User: How can a small protein grip a sheet that mixes oily side chains with positively charged lysines? The target is a nucleic acid-binding protein from Ceratobasidium sp. AG-Ba, and the binder is a 64-residue minibinder.

Target: MLAAALRTARLNARPHTPAARGFARLTIVGHLGADPEIRTTKTDRQYMSYIVATKGRLPPPAPDGTRQEPTTTWHRVYAFNESQAEYLQKLTKGSLVYVEAEYELREPVSGASPDSPEAQRQVFLRQEKIMLLKRSERSGERE

Starting binder: GKYTETVTVEHDGETYELEMELDEDYSDQEIALAVLEFFRENGMKDPKLFVKMARAVIEEHNRR

The two are predicted to dock like this:
């Protein structure tokens, strides 16, 4: 049961941009697979990159009744907003995070090795939001 | 074993109380997903409120 204090807020006319653009966003809740990393573009601009691990649903038992483990999906996320760089640098492997990211599929790279990931469509995630839910249990939460 | 957890959070000048059934063996991720499912089922779309609630439930669960 949720209880709320009375408040009065009205959003009058919404800003309406006439651009006809689609929208795709993912929400991810999972653990950092490593400490977030600083990367540099070829034009000497910095950005952050990190991986969020999520476990899928428990699969049904095999026909012989044997339990199977859920798969782990590794989501690479790129953060270009420098205002969040200091926050990201304080996060550590194993931290539980909530992430909202813009979702894009990129076409395969022509001429890529057939066995390489670039021969397939690739997911690109641009961070819009990250929030810490629980720090890593390691004693490494410092500075 | 199952138990009932109640948490209260303040957000944007309002007080919210959440009561939910949990399992003593839930991980932090399982708790966060349970709160997320509650938000989705009830059309609640405030990520900051979600994070406050999820943190509160995780914290109380881990005190057991």
């Amino acid at each position: 049961m949720l209880a709320a204090a009375l408040r009065t807020a009205r959003l009058n006319a919404r800003p309406h941009t006439p651009a006809a653009r689609g929208f795709a966003r993912l929400t991810i809740v999972g653990h950092l697979g490593a400490d977030p990393e600083i990367r540099t573009t070829k034009t000497d601009r910095q950005y952050m990159s990190y991986i969020v691990a999520t476990k899928g649903r428990l699969p049904p038992p095999a026909p012989d009744g044997t339990r199977q483990e859920p798969t782990t999906t590794w989501h690479r996320v790129y953060a270009f907003n420098e205002s969040q760089a200091e926050y990201l640098q304080k996060l550590t492997k194993g931290s539980l995070v909530y992430v909202e990211a813009e979702y894009e599929l990129r076409e395969p790279v022509s001429g890529a090795s057939p066995d390489s990931p670039e021969a397939q469509r690739q997911v690109f995630l641009r961070q819009e939001k990250i929030m810490l839910l629980k720090r890593s249990e390691r004693s490494g939460e410092r500075e | 074993g199952k138990y009932t957890e109640t948490v209260t959070v303040e957000h944007d000048g309002e007080t919210y109380e959440l009561e939910m059934e949990l399992d003593e063996d839930y991980s932090d991720q399982e708790i966060a997903l349970a709160v997320l499912e509650f938000f989705r089922e009830n059309g609640m779309k405030d990520p900051k409120l979600f994070v406050k609630m999820a943190r509160a439930v995780i914290e109380e669960h881990n005190r057991r």

Advisor: It has to cover nonpolar surface without burying unpaired charges. The starting binder lays helix 1 against target V29, H31, L96 and K134, and helix 2 against target Y98, K129, M131 and L133. All structures and outcomes here are computed, with nothing measured experimentally. Each design is compared with the template, the best binder so far.

User: What does P47→A do in the binder's helix 2?

Advisor: P47 rests on target Y98 and K129. The substitution is predicted to be tolerated, and the template stays. Alanine retains only target Y98, suggesting that the lysine contact is dispensable.

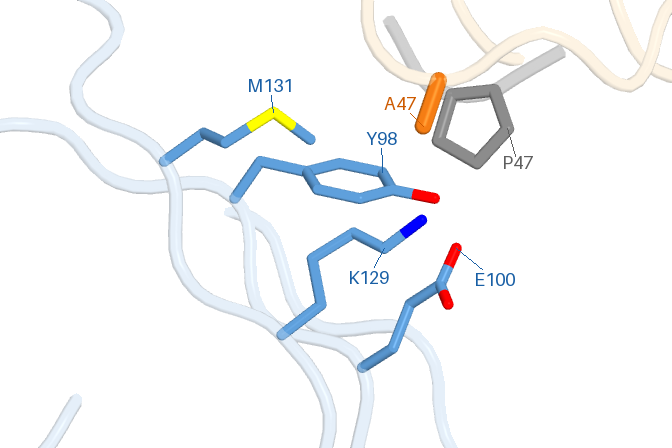
P47→A beside target Y98, E100, K129 and M131, with the old side chain gray, the new orange and the target blue. Only one of the repeated predictions is pictured each time, with dashes for its possible hydrogen bonds; the description keeps to bonds found in a majority of the models.

User: And Q29→E/F50→Y?

Advisor: Q29 in helix 1 hydrogen-bonds to target H31 and touches L96, while F50 in helix 2 meets target Y98. Computed binding goes up, making this the template. E29 keeps only target L96, and Y50 stays on target Y98. The acid may suit the lysine-rich surface, but neither substitution is isolated here.

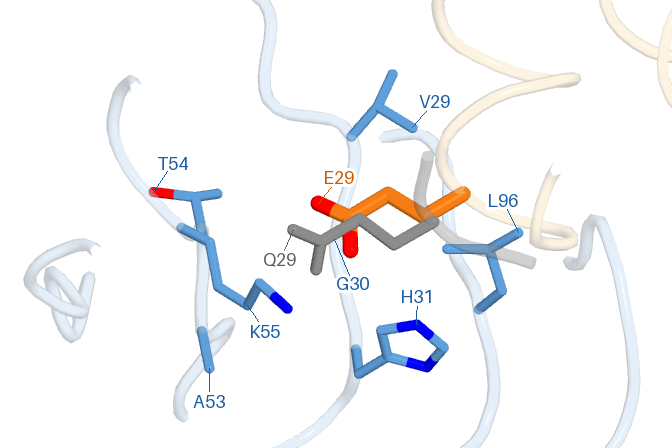
Q29→E near target V29, H31, K55 and L96.

User: What about D28→T/V51→I?

Advisor: D28 in helix 1 forms a salt bridge with target K134, and V51 in helix 2 sits against target Y98, M131 and L133. This design is predicted to bind far worse. It has no reliable placement; lost charge pairing or crowding by isoleucine could be responsible.

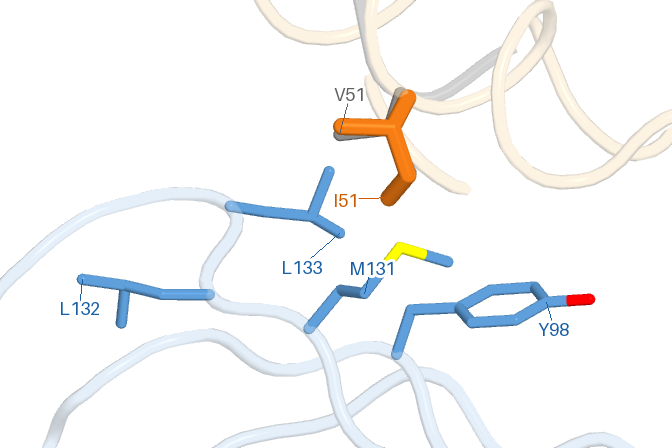
V51→I beside target Y98, M131 and L133.

User: E29→M/P47→N?

Advisor: E29 touches target L96, and P47 meets target Y98 and K129. Computed binding goes down sharply. The binding geometry becomes uncertain, so loss of the acid is only a possible cause.

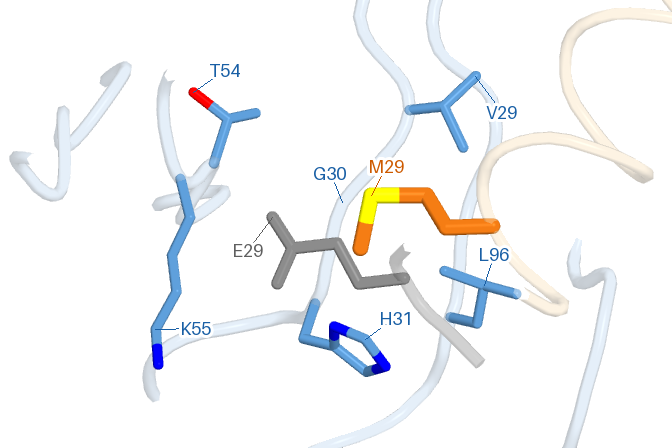
E29→M near target H31, K55 and L96.

User: How does P47→S/V51→P fare?

Advisor: Together, the old residues cover target Y98, K129, M131 and L133. The pair is predicted to be severely damaging. No convincing arrangement emerges, perhaps because proline, lacking a backbone NH, disrupts helix 2 when placed further inside it.

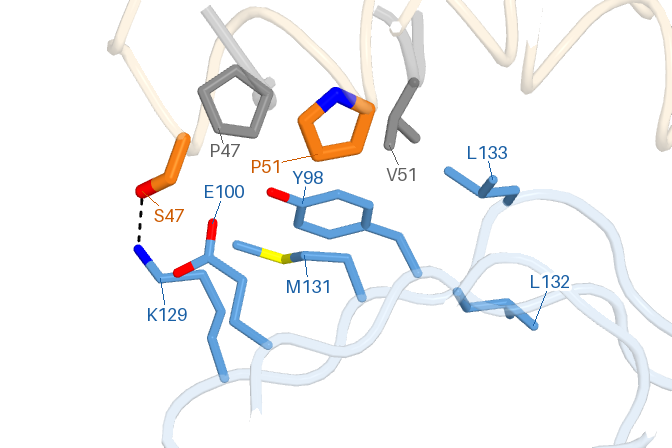
P47→S/V51→P beside target Y98, K129, M131 and L133.

User: And N42→Y/Y50→F?

Advisor: N42 in helix 1 has no consistent partner, and Y50 leans on target Y98. The design is predicted to bind worse. Its placement is unclear. The hydroxyl of binder Y50 may matter, but the new tyrosine could equally be at fault.

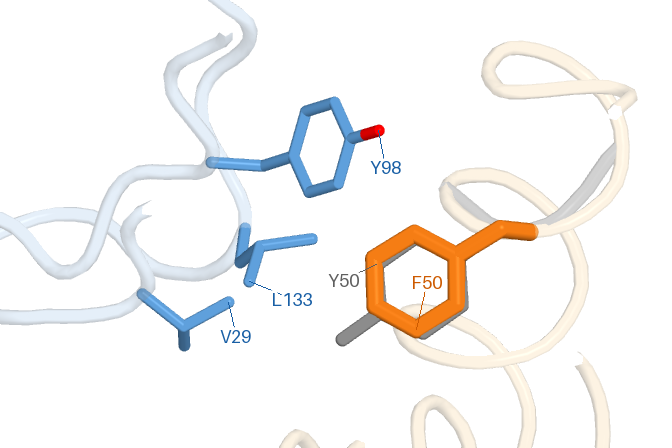
Y50→F near target V29, Y98 and L133.

User: What happens with V51→A/R55→H?

Advisor: V51 contacts target Y98, M131 and L133. R55, also in helix 2, hydrogen-bonds to the target L132 backbone and lies against L133. Computed binding is about level, so the template stays. A51 keeps target M131, and H55 bonds to the target L133 backbone. The binder shifts, its Y16 leaving target L6 while its K48 and Y50 reach target M131 and L133, respectively, which may offset the losses.

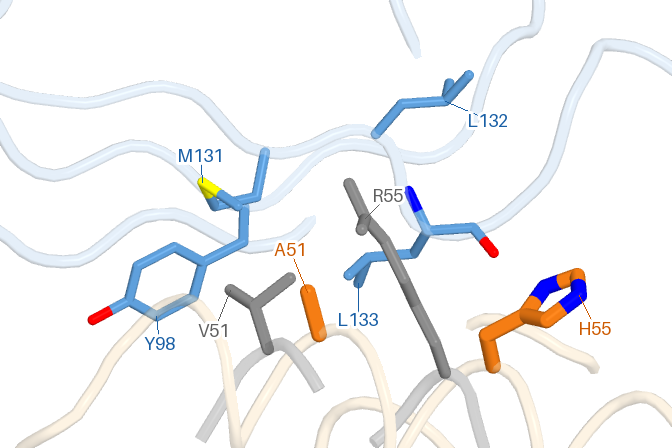
V51→A/R55→H beside target Y98, M131, L132 and L133.

User: E29→W/P47→M?

Advisor: E29 lies against target L96, and P47 against target Y98 and K129. This is predicted to be damaging. W29 spreads over target V29, H31, K55 and L96 and bonds to the V29 backbone, while M47 keeps only target Y98 and binder Y16 loses target L6. The wider contact may not repay the missing charge.

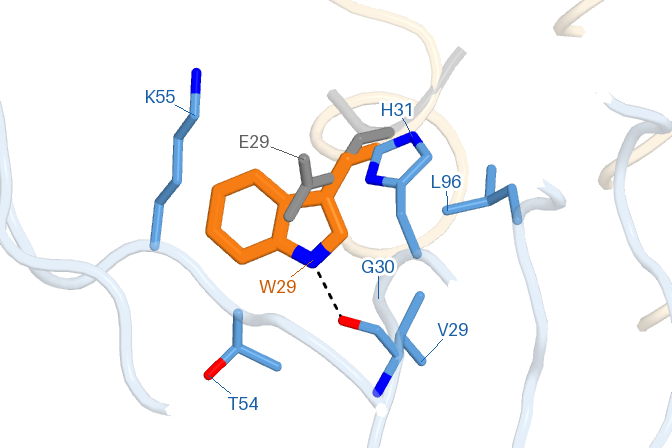
E29→W near target V29, H31, K55 and L96.

User: What about K48→Y/Y50→L?

Advisor: K48 in helix 2 grazes target M131, and Y50 meets target Y98. The pair is predicted to be tolerated, without replacing the template. Y48 rests on target K129 and M131, and L50 on target Y98, so binder position 50 apparently needs no ring in this combination.

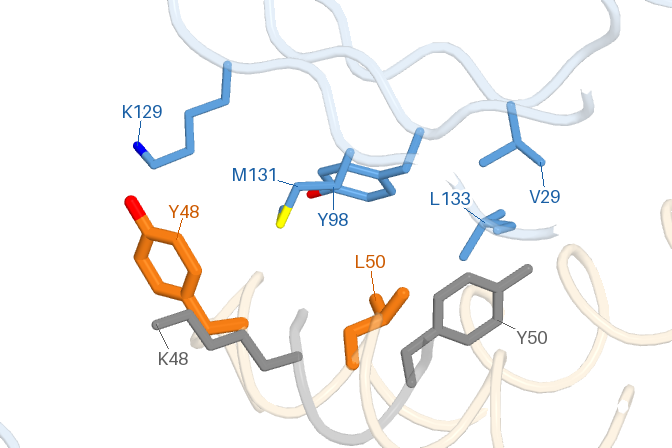
K48→Y/Y50→L beside target Y98, K129 and M131.

User: And E24→D/L33→V?

Advisor: E24, in a loop, has no regular partner, while L33 in helix 1 touches target V29. This is predicted to be advantageous and becomes the template. D24 remains free, and V33 keeps target V29. Binder D28 settles against target K134 and binder E29 bonds to the target K55 backbone, though binder Y16 leaves target L6. The smaller valine may let helix 1 sit closer, but the credit cannot be divided.

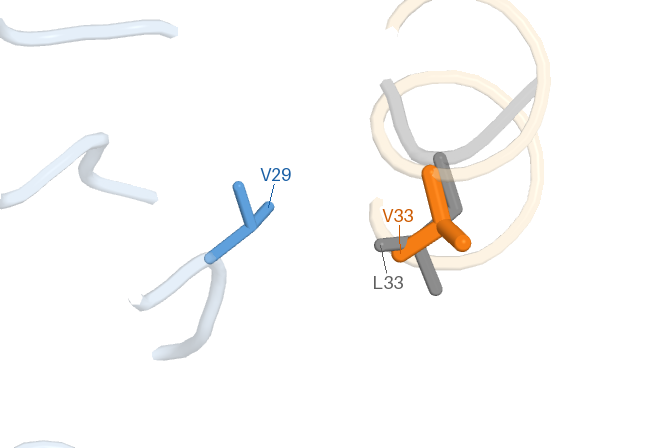
L33→V beside target V29.

User: How does E29→L/K48→R fare?

Advisor: E29 now touches target H31 and L96 besides its backbone bond, and K48 brushes target M131. Computed binding goes down steeply. No dependable complex results. Leucine's side chain offers neither charge nor hydrogen bonds, a plausible cause, though arginine may contribute.

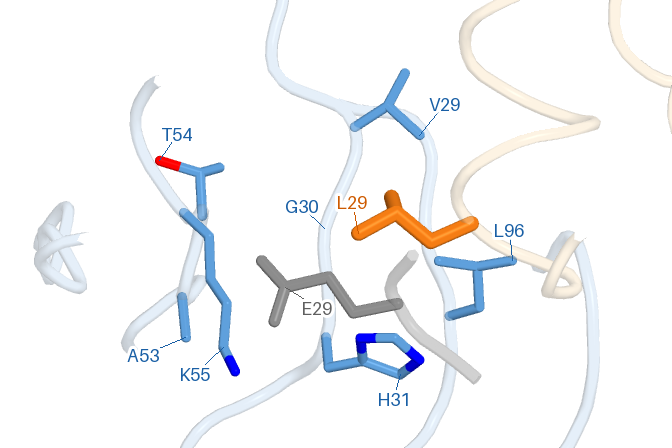
E29→L near target H31, K55 and L96.

User: I58→A?

Advisor: I58 in helix 2 only skims target L96 and K134. The design is predicted to bind worse. A58 has no lasting contact, and the binder moves, losing its E29 bond to target K55 and its R55 contact with target L133. Isoleucine's bulk probably helps position the helices.

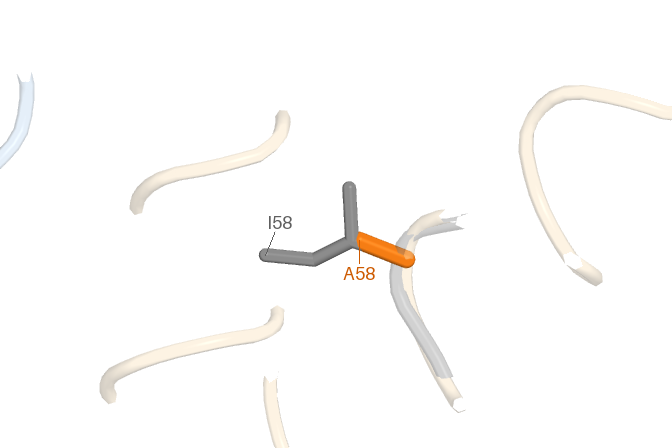
I58→A, with the old binder overlaid on the new pose and no target residue near enough to draw.

User: And K48→R/I58→V?

Advisor: K48 lightly touches target M131, as I58 does target L96 and K134. Computed binding goes down. R48 rests on target M131, and V58 grazes only target K134. The binder shifts, adding contacts with target A4 and T8 and a salt bridge to target R7. Trimming I58 may again be the cost, although arginine's effect is not separated.

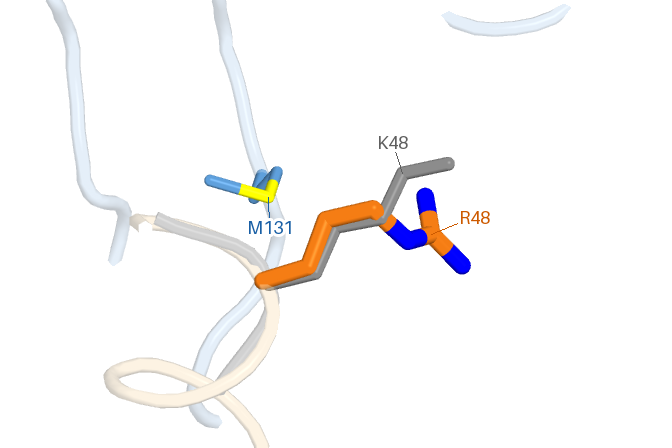
K48→R beside target M131, with the old binder overlaid on the new pose.

User: What does S27→D do?

Advisor: S27, in the loop before helix 1, has no stable target contact. The design is predicted to bind better and becomes the template. D27 forms a salt bridge with target K55, which likely explains the gain from this lone substitution.

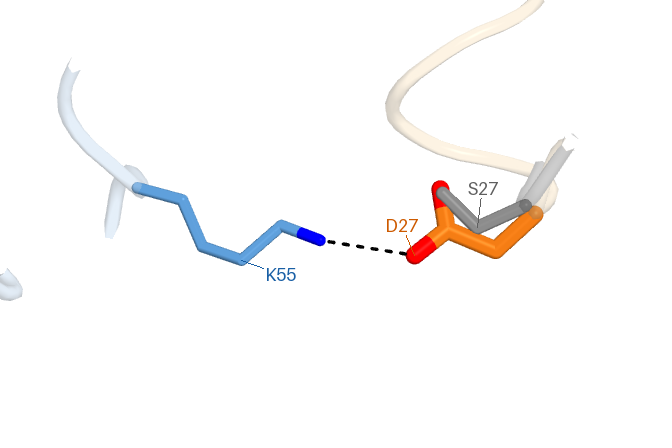
S27→D beside target K55, with the old binder overlaid on the new pose.

User: E30→D/V51→A?

Advisor: E30 in helix 1 just reaches target K55, and V51 lies on target M131 and L133. Computed binding goes up, and both substitutions enter the template. D30 makes a salt bridge with target K55, while A51 keeps target M131. The charge pairing is a plausible reason, though alanine may also help.

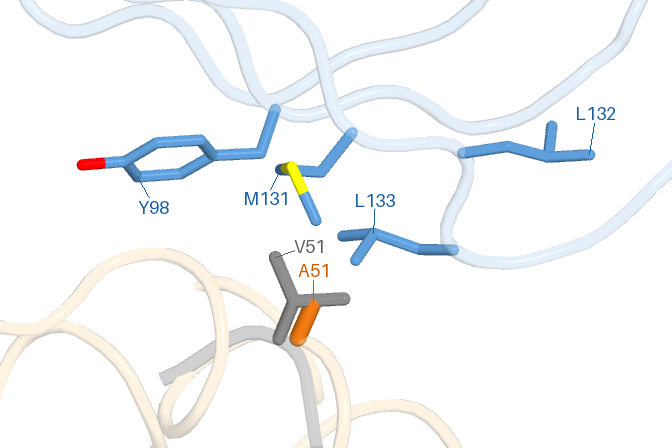
V51→A near target Y98, M131 and L133.

User: What about R40→T/K48→W?

Advisor: R40 in helix 1 hydrogen-bonds to target T27, and K48 brushes target M131. The pair is predicted to be damaging. T40 loses touch with the target, W48 lies on target K129 and M131, and the binder shifts. Either the missing bond or tryptophan's bulk could explain it.

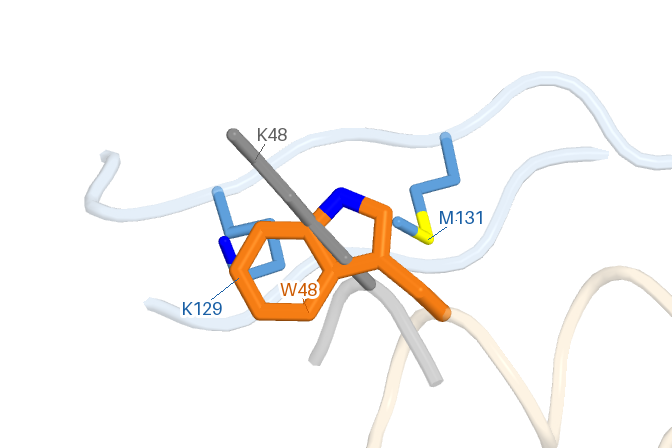
K48→W beside target K129 and M131.

User: And D30→Y/R55→I?

Advisor: D30 pairs with target K55, while binder R55 bonds to the target L132 backbone and touches L133. This design is predicted to bind much worse. Y30 finds no steady partner, I55 keeps only target L133, and the binder moves, its E29 no longer nestling against target K55. Losing polar anchors on both helices is the likely cause.

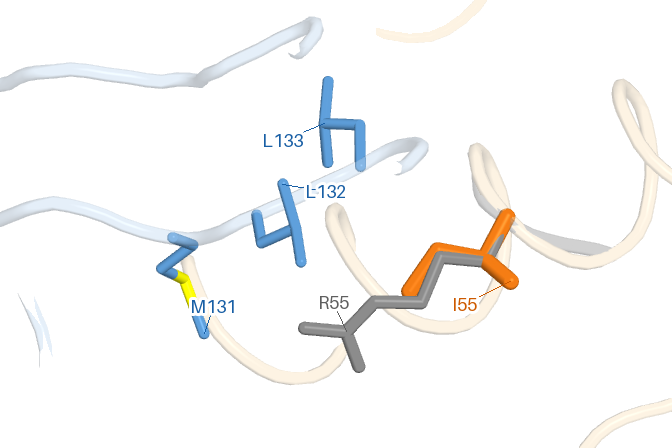
R55→I beside target M131, L132 and L133.

User: Which design is best overall?

Advisor: The template carrying E24→D/S27→D/Q29→E/E30→D/L33→V/F50→Y/V51→A. It is predicted to bind far better than the start, with a confidently modelled interface.

Final binder: GKYTETVTVEHDGETYELEMELDDDYDDEDIAVAVLEFFRENGMKDPKLYAKMARAVIEEHNRR

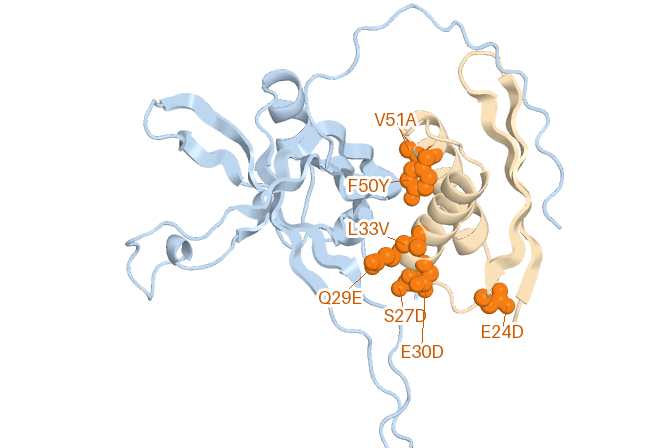
The final complex, with the target pale blue, the binder pale orange and side chains that differ from the start as orange spheres.

User: What does this target want from a binder?

Advisor: The predictions favor an acidic run at binder positions 27 to 30. D27 and D30 pair with target K55, D28 pairs with target K134, and E29 hydrogen-bonds to target H31 and the K55 backbone. Only D27's benefit is shown in isolation.

On the nonpolar surface, they favor modest side chains and a tyrosine: V33 on target V29, P47 on target Y98 and K129, A51 on target M131, and Y50 on target Y98 and L133. Binder R40 and R55 add hydrogen bonds to target T27 and the L132 backbone, and binder position 58 appears to need bulk despite scant contact.

They disfavor designs with hydrophobic residues at binder position 29 or 30, or proline at 51, though each comes with a second substitution. Larger side chains that merely touch more of the target bring no predicted gain in these designs.